# Substitutions in an antibody Fv against a TusA-related sulfurtransferase

The target was a TusA-related sulfurtransferase from Betaproteobacteria, possibly one domain of it.

Target sequence: MKTLDVCGLSCPEPVVRTQAALKALPAGESLAVLADTATARDNILRTATQAGCRVRADNDGDAFRIVLTKA

Starting Fv, with the heavy and light chains each numbered sequentially: VH: QVQLQESGPGLVKPSETLSLTCTVSGGSVTSSGYKWGWIRQPPGKGLEWIGSIHYNGYTKYNPSLKSRVTISVDTSKNQFSLKMNSMTAADTAVYYCARFPLIDDDPGENDNEEDGNYWGQGTLVTVSS VL: QSALTQPPSVSGAPGQRVAISCTGSSANKGFLDSVHWYQQLPRTAPKLLIYGDDERASGVPDRFSGSQSGTSASLVITGLQPEDEADYFCQSLGFPGRALVFGTGTKVTVL

The two are predicted to dock like this:
Amino acid sequence: MKTLDVCGLSCPEPVVRTQAALKALPAGESLAVLADTATARDNILRTATQAGCRVRADNDGDAFRIVLTKA
Amino acid sequence: QVQLQESGPGLVKPSETLSLTCTVSGGSVTSSGYKWGWIRQPPGKGLEWIGSIHYNGYTKYNPSLKSRVTISVDTSKNQFSLKMNSMTAADTAVYYCARFPLIDDDPGENDNEEDGNYWGQGTLVTVSS
Amino acid sequence: QSALTQPPSVSGAPGQRVAISCTGSSANKGFLDSVHWYQQLPRTAPKLLIYGDDERASGVPDRFSGSQSGTSASLVITGLQPEDEADYFCQSLGFPGRALVFGTGTKVTVL
């Protein structure tokens, strides 16, 4: 599973980079996104859900690991 | 071609602070889609990640080293640096600087011919009295 | 962070197949997001060989292949060549905190 690290990046960069990575992702494949704020996590989850992905987020220490699966 | 080169002292006394600089050429430390890291390798042993920095100043550190490590970036000099306090003989190693992509499947920037992973040649740092 | 576990050495004759395993430590709970592989020739810096579990870096011959099963990863070299004699390291992310974690390294010897 490929991993995108957007930790430390300011809004809107976490979402913008996630959207670019999802555009390149083949259908049925998954992407892990590492984010360091709840705001980035929630925005990534919302954006990916609106794009039709299956989404899951887990805590990972002080950060979040977000798994997105492209339809 | 992006190139990374470590510079700094090859000999450090016990308890003193190591200070290394990585100079980036053929590219920019502010290049989109990358982070910049330090890795070390004791002679004849494996690789240990020390930490990484994004050019905006955000850092991550190896938890086992975090208490004595500082990584910084100087965008005006196209450099990033490592400071490691309280050096001991166990810290004798080859120290590498490296560029890492933010995303695993990015072989580099779209306009580049290179993979998304570049390492310097390494510099040996010996801790001895 | 604990290193990922690799066999200390493997060997094969020219033209043979060798495989290198990489397994998670207790710090990783046996889960690896992505596994990358580096080749380190004697007295040189590590060079990226495989990224994202199974993608070859630019210029890497197709006799190198990678795979990952969630708790372990494998690098396979087919058609072993004398120039493949090197140290090989896997790398992934550690839990918690997403530290980069390297494998213990495997020396490949060509007989």
């Amino acid at each position: 599973m490929k991993t995108l690290d957007v930790c430390g990046l300011s809004c809107p960069e976490p979402v913008v980079r996630t959207q670019a990575a999802l555009k390149a992702l083949p259908a049925g494949e998954s992407l892990a996104v590492l984010a360091d704020t709840a705001t980035a996590r929630d925005n990534i989850l919302r954006t990916a859900t609106q794009a039709g992905c299956r989404v899951r987020a887990d805590n990972d220490g002080d950060a979040f690991r977000i798994v997105l699966t492209k339809a | 071609q992006v190139q990374l080169q470590e510079s700094g002292p090859g000999l450090v006394k016990p308890s003193e602070t190591l200070s290394l600089t990585c100079t980036v050429s053929g590219g920019s430390v502010t290049s989109s889609g990358y982070k910049w890291g330090w890795i070390r390798q004791p002679p004849g042993k494996g690789l240990e990640w020390i930490g990484s920095i994004h050019y905006n100043g955000y850092t991550k550190y190896n938890p086992s080293l975090k208490s004595r490590v500082t990584i910084s970036v100087d965008t005006s000099k196209n450099q990033f640096s490592l400071k490691m306090n309280s050096m001991t003989a166990a810290d004798t190693a080859v120290y590498y600087c490296a560029r890492f992509p933010l995303i695993d499947d990015d072989p580099g920037e779209n306009d580049n011919e290179e993979d998304g992973n570049y390492w310097g040649q390494g510099t040996l740092v010996t801790v001895s009295s | 962070q604990s290193a990922l576990t690799q066999p200390p050495s493997v060997s094969g004759a020219p033209g043979q197949r060798v495989a290198i395993s990489c397994t998670g430590s207790s710090a990783n709970k046996g889960f690896l997001d992505s596994v990358h592989w580096y080749q380190q020739l004697p007295r040189t810096a590590p060079k990226l060989l495989i990224y994202g579990d199974d993608e070859r870096a630019s210029g890497v011959p197709d006799r190198f292949s990678g795979s990952q099963s969630g708790t372990s990863a494998s690098l396979v070299i087919t058609g072993l060549q004398p120039e493949d004699e090197a140290d090989y390291f896997c790398q992934s992310l550690g839990f918690p905190g997403r530290a980069l974690v390297f494998g213990t390294g495997t020396k490949v010897t060509v007989l």

Every structure and outcome described here came from computational prediction, and none from a binding measurement.

## Heavy Y58M, L102Q and I103N with light R98K

Heavy Y58M, L102Q and I103N, combined with light R98K, greatly reduced predicted binding. In the starting sequence, heavy Y58 in CDR-H2 lay against target C7, G8 and D36. In CDR-H3, heavy L102 made a backbone hydrogen bond with target D5 and leaned on R17, while heavy I103 met target L4. Light R98 in CDR-L3 rested on target L34 and D60.

The variant could not be placed reliably on the target. Making two hydrophobic CDR-H3 residues polar may have been costly, but no substitution could be blamed individually.

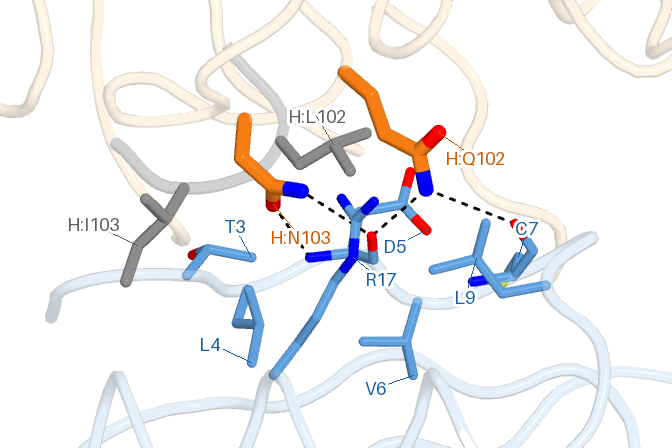
Heavy L102Q and I103N near target L4, D5 and R17, with old side chains in gray, new ones in orange and target residues in blue. Dashes in these pictures mark polar contacts in a single prediction; the description keeps to bonds found in a majority of the models.

## Heavy L102F

With heavy L102F alone, predicted binding was sharply reduced. The phenylalanine touched target L9 but gave up leucine's backbone hydrogen bond with D5 and its contact with R17. Hydrogen bonds from heavy S32 to target R17 and from heavy D104 to the target T3 backbone also disappeared. The larger ring probably displaced CDR-H3 from the target strand it paired with.

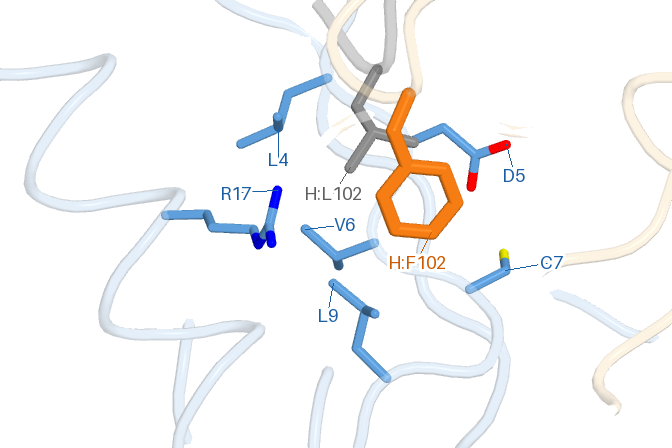
Heavy L102F with target D5, L9 and R17.

## Light D33F and D53N

The pair light D33F and D53N left predicted binding much reduced. Light D33 in CDR-L1 had formed a salt bridge with target R65, whereas light D53 in CDR-L2 only grazed target M1. Both substitutions removed a negative charge, and one added a bulky ring. With no dependable model of the complex, their effects could not be separated.

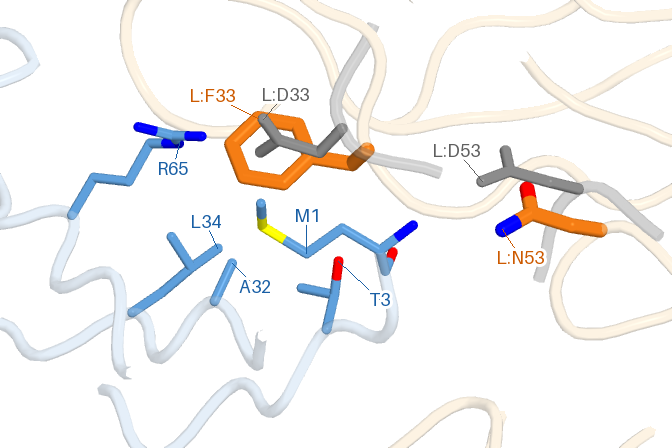
Light D33F and D53N with target M1, T3 and R65.

## Heavy G33W and I103N with light S34M and R98K

Predicted binding was again greatly reduced when heavy G33W and I103N were combined with light S34M and R98K. Heavy G33 in CDR-H1 had sat at the fringe of target R17, where tryptophan would need far more room. Light S34 had hydrogen-bonded to the target M1 backbone, which a methionine side chain is poorly suited to do.

No trustworthy binding arrangement emerged. Heavy I103N and light R98K had also appeared in the first variant, but neither was tested alone.

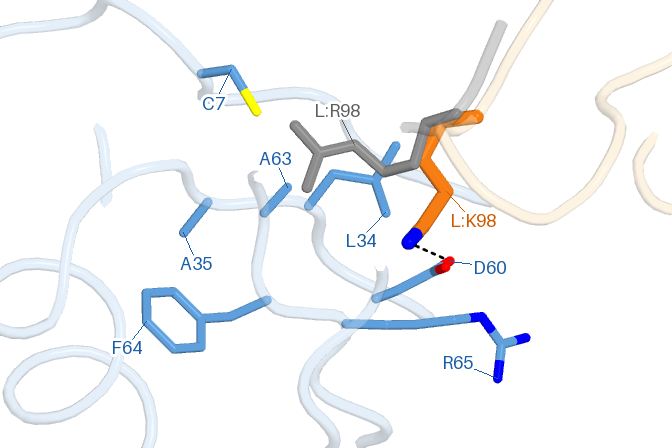
Light R98K with target L34, D60 and R65.

## Heavy S32D and E113D with light K29I and R98L

A variant carrying heavy S32D and E113D with light K29I and R98L improved predicted binding and became the parent sequence. Light L98 nestled against target L34 and A63, a nonpolar patch that plausibly suited leucine better than arginine. Heavy D32 turned serine's hydrogen bond with target R17 into a salt bridge, although it also approached the negative charge of target E13. Heavy position 113 and light position 29 had no consistent contact with the target, before or after.

Elsewhere, the light F31 backbone hydrogen-bonded to target R65, while light L32 and heavy D104 made new contacts with target T3. The salt bridge from light D33 to target R65 was lost, so it was evidently dispensable here. The gain belonged to the four substitutions as a group.

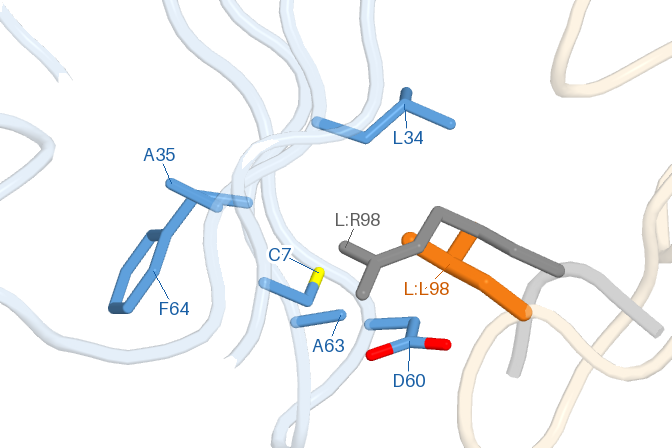
Light R98L with target L34, D60 and A63.

## Light Y51E

Light Y51E, a framework substitution, reduced predicted binding. The tyrosine had brushed target K2, and although glutamate might be expected to attract a lysine, it made no lasting contact. Heavy D104 lost its packing against target K2, which heavy I103 now touched. The contact of heavy L102 with target R17 and the hydrogen bond from light S34 to target M1 also vanished. The ring may have been supporting the neighboring loops.

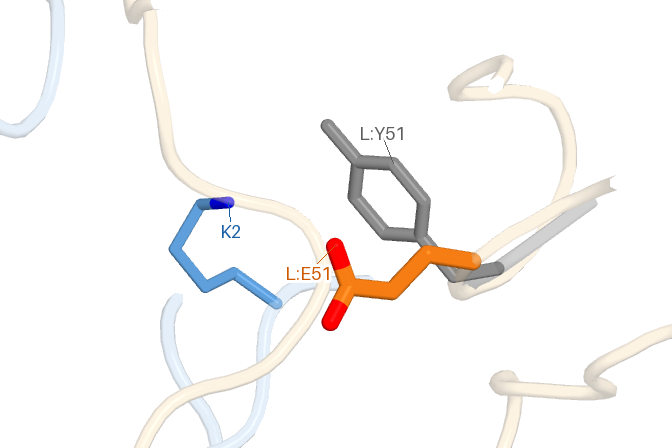
Light Y51E with target K2.

## Heavy K60S

Predicted binding was also reduced by heavy K60S in CDR-H2. The lysine had formed a salt bridge with target D5 in the starting design, but in the parent sequence it only skimmed D5 and C7. Serine reached neither. A positive charge near D5 may have helped even without a close ion pair.

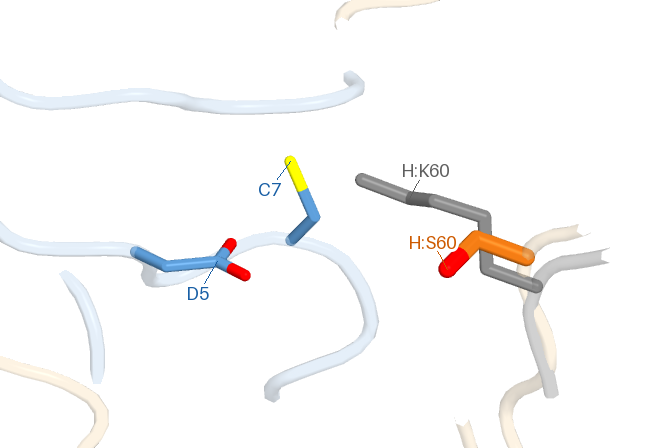
Heavy K60S with target D5 and C7.

## Heavy Y58S and light L93G

Together, heavy Y58S and light L93G reduced predicted binding. The tyrosine had covered target C7 and G8, while serine met only G8. Glycine removed the faint contact of light L93 with target L34. New hydrogen bonds formed elsewhere, but light L32 left target T3 and the light G97 backbone lost its bond to target D60. Shrinking both side chains probably left the surfaces less well filled.

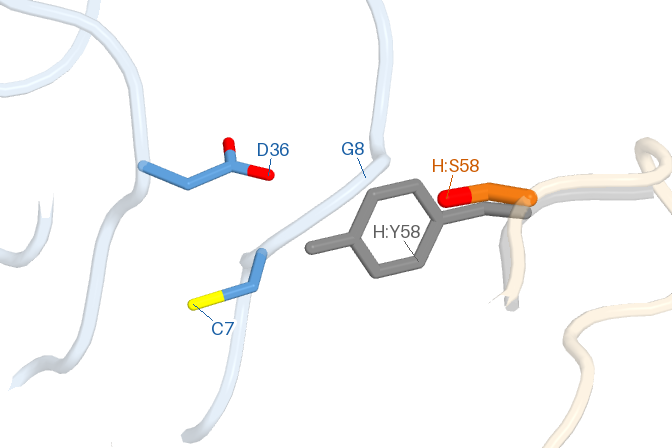
Heavy Y58S with target C7, G8 and D36.

## Heavy L102V with light F31N, L93F and G97D

Combining heavy L102V with light F31N, L93F and G97D strongly reduced predicted binding. Much of the interface looked intact: heavy V102 kept leucine's contacts with target D5 and R17, light N31 added a hydrogen bond to target R65, and light F93 reached target T3.

Light D97, however, lost glycine's backbone hydrogen bond to target D60, and bonds from heavy D104 to target T3 and light D33 to target M1 also went. An aspartate might have been repelled by D60 or altered the shape of CDR-L3, though this variant could not establish that.

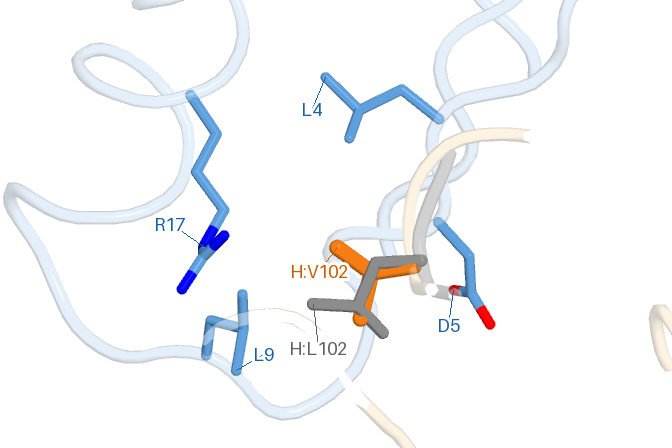
Heavy L102V with target L4, D5 and R17.

## Heavy L102E

For heavy L102E, the result was reduced predicted binding. Glutamate preserved the backbone pairing with target D5 and formed a salt bridge with R17, while heavy D32 no longer crowded target E13. These favorable-looking contacts did not explain the outcome. One possibility was that stripping water from a carboxylate near target D5 cost more than the salt bridge returned.

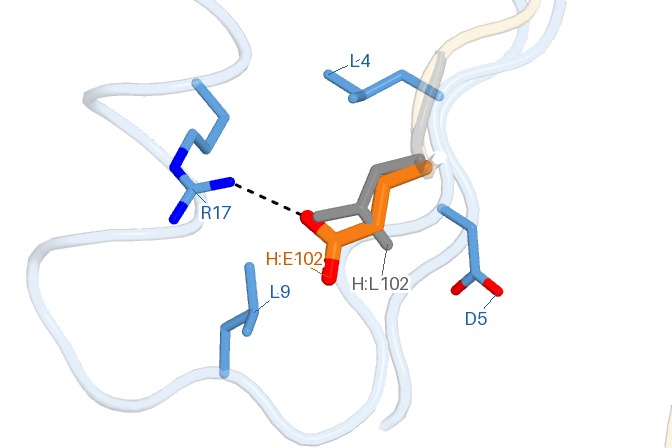
Heavy L102E with target D5, L9 and R17.

## Light L32N and L98W

Light L32N with L98W left predicted binding essentially unchanged, and the parent sequence was kept. Tryptophan retained the contacts with target L34 and A63 and extended to R65. Asparagine only grazed target T3 and R65, where leucine had sat snugly. A gain may have offset a loss, or both substitutions may have mattered little.

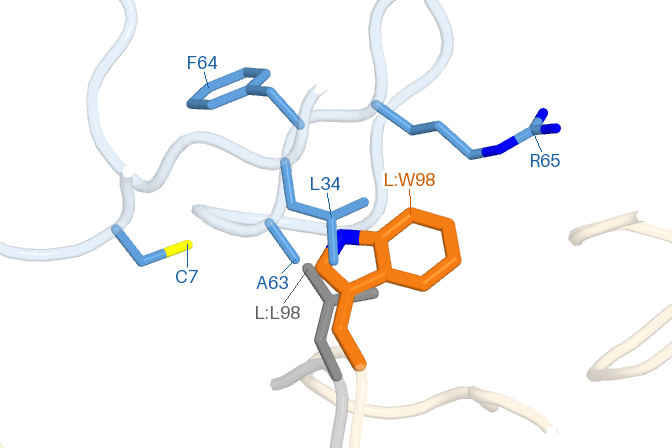
Light L98W with target L34, A63 and R65.

## Heavy D32S and I103Y

Predicted binding was improved by heavy D32S with I103Y, and this variant became the parent sequence. Isoleucine had touched target L4 and A21; tyrosine kept both and also reached L31. Its ring appeared to cover more of this hydrophobic patch between the target's strands and helix.

The restored heavy S32 hydrogen-bonded to target R17 through its backbone, giving up the salt bridge but also the unfavorable approach to E13. Heavy L102 lost its contact with target R17.

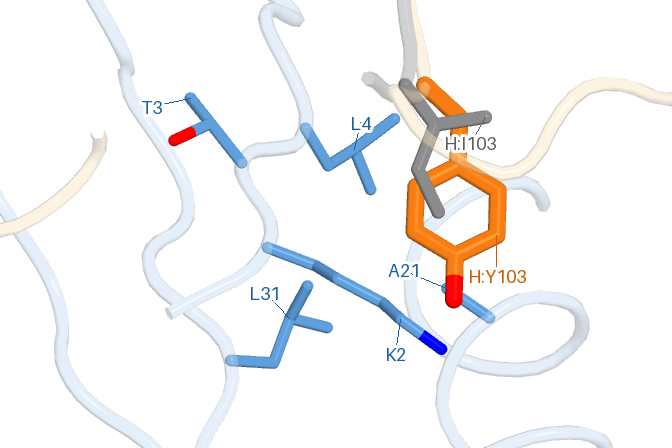
Heavy I103Y with target L4, A21 and L31.

## Heavy S32D alongside Y103

Reintroducing heavy S32D left predicted binding about the same, so serine stayed. A salt bridge with target R17 replaced the backbone hydrogen bond, with no evident benefit. Since serine and aspartate performed alike here, heavy I103Y was the likely source of the preceding improvement.

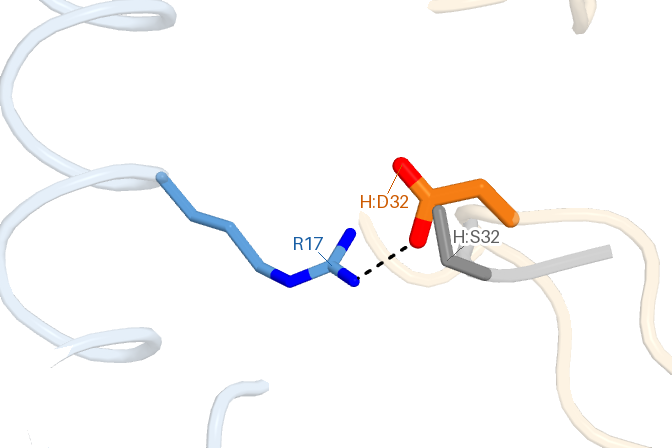
Heavy S32D with target R17.

## Heavy G33N

The single substitution heavy G33N improved predicted binding and was carried into the parent sequence. Like glycine, the asparagine made only glancing contact with target R17. The larger changes were in CDR-H2: heavy H54 moved off target L9 to hydrogen-bond with D5 and the C7 backbone, and heavy Y55 took over the contact with L9. A backbone bond between light G52 and target M1 was lost. The benefit therefore seemed indirect, perhaps arising from how asparagine positioned the adjacent loop.

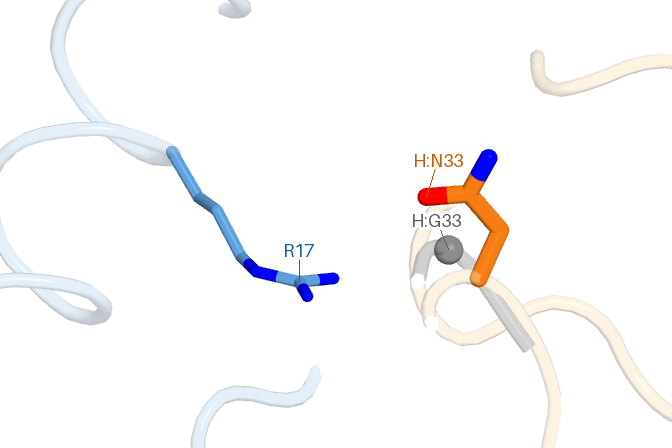
Heavy G33N with target R17.

## Heavy N33T and L102I with light F31Y and Y51F

Heavy N33T and L102I with light F31Y and Y51F gave reduced predicted binding. Heavy T33 still just reached target R17, and light F51 remained at the edge of target K2. Heavy I102 kept the backbone bond with target D5, but its side chain leaned toward R17, whereas leucine had rested on D5. Light Y31 retained its contacts with target R65 and added D60, while light L98 lost target A63. These modest shifts pointed to no clear cause.

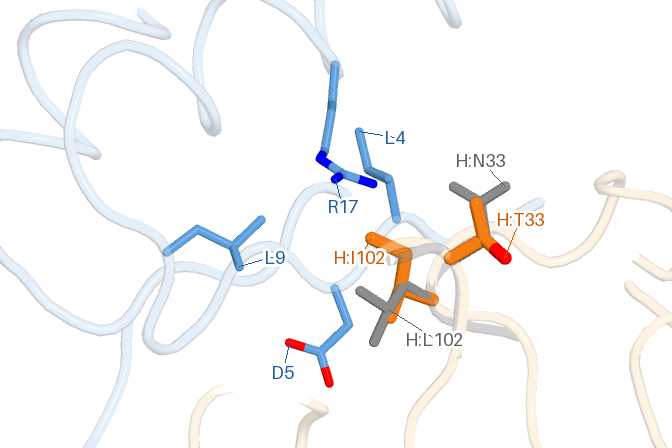
Heavy L102I and N33T with target D5, L9 and R17.

## Heavy K35Q and Y58D with light D33P and S34R

Predicted binding was greatly reduced in the variant with heavy K35Q and Y58D and light D33P and S34R. Glutamine could not sustain the salt bridge from heavy K35 in CDR-H1 to target D5. Heavy Y58D exchanged the ring over target C7, G8 and D36 for a negative charge near D36. Light D33 and S34 had both hydrogen-bonded to the target M1 backbone, and proline lacks a backbone NH. Any of these might have mattered, but the complex was too uncertain to tell.

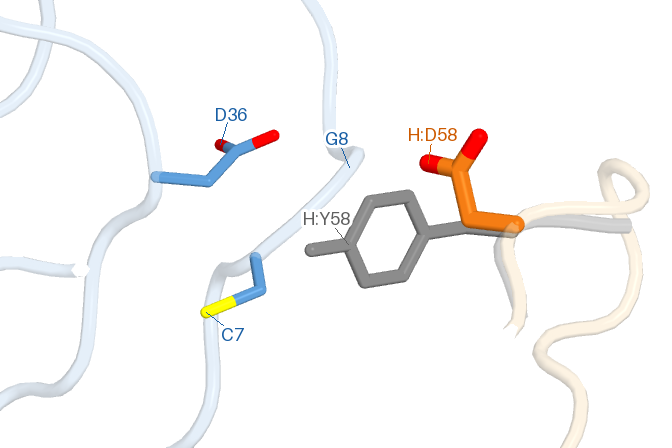
Heavy Y58D with target C7, G8 and D36, the variant overlaid on the parent sequence's pose.

## Heavy S32D alongside N33 and Y103

In this background, heavy S32D left predicted binding effectively unchanged and was not retained. Aspartate made the same backbone hydrogen bond to target R17 as serine, and heavy N33 also bonded to R17. Heavy H54 gave up its bonds to target D5 and C7 and returned to L9, which heavy Y55 left. The similar outcome cautioned against crediting those H54 bonds alone for the effect of heavy G33N.

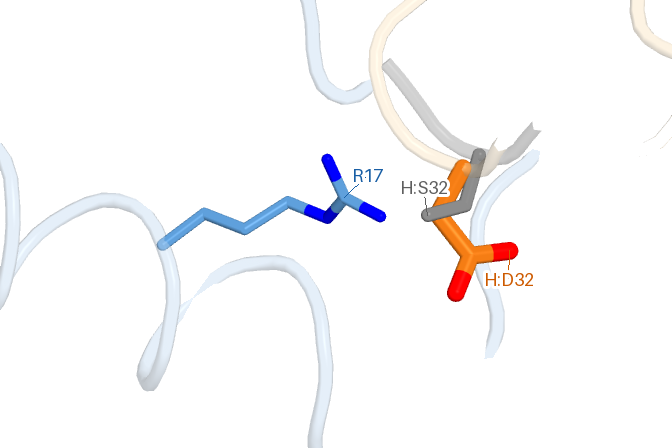
Heavy S32D with target R17.

## The resulting sequence and what the target favored

The best design was the heavy G33N variant, with a confidently modelled interface and predicted binding greatly improved over the start. It carried heavy G33N, I103Y and E113D and light K29I and R98L.

Final Fv: VH: QVQLQESGPGLVKPSETLSLTCTVSGGSVTSSNYKWGWIRQPPGKGLEWIGSIHYNGYTKYNPSLKSRVTISVDTSKNQFSLKMNSMTAADTAVYYCARFPLYDDDPGENDNDEDGNYWGQGTLVTVSS VL: QSALTQPPSVSGAPGQRVAISCTGSSANIGFLDSVHWYQQLPRTAPKLLIYGDDERASGVPDRFSGSQSGTSASLVITGLQPEDEADYFCQSLGFPGLALVFGTGTKVTVL

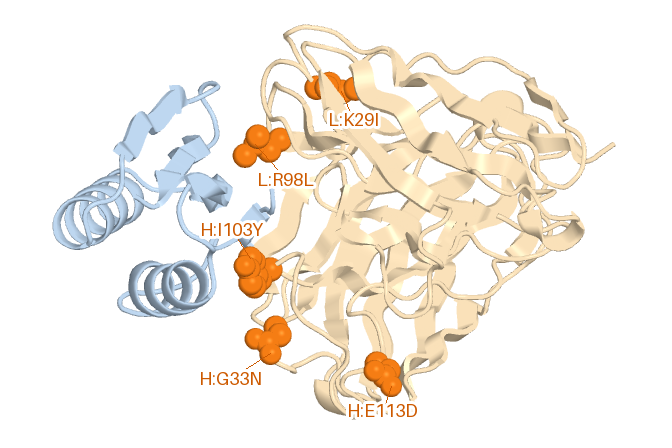
The whole final complex, with the target in pale blue, the binder in pale orange and side chains that differ from the start as orange spheres.

The predictions favored a CDR-H3 paired with the target's first strand, through backbone bonds from heavy L102 to D5 and heavy D104 to T3, with heavy D105 countering target K2. Leucine was preferred at heavy 102, where phenylalanine and glutamate each fared worse alone. Tyrosine suited heavy 103, covering target L4, A21 and L31.

Around target D5 and the C7 to L9 loop, the favored design kept lysines at heavy 35 and 60 and tyrosine at heavy 58, with asparagine at heavy 33 apparently helping indirectly. Heavy 32 accepted serine or aspartate. In the light chain, a hydrophobic residue at 98 fitted target L34 and A63, G97 bonded to target D60, and D33 and S34 held the target M1 backbone, although these positions were varied only in combinations.

The predictions argued against extra bulk or negative charge at heavy 102, glutamate at light 51 and serine at heavy 60. Less certainly, they disfavored asparagine at heavy 103 and loss of the ring at heavy 58. Added salt bridges to target R17 brought no predicted gain when tested alone; covering nonpolar patches while preserving backbone pairing appeared more useful.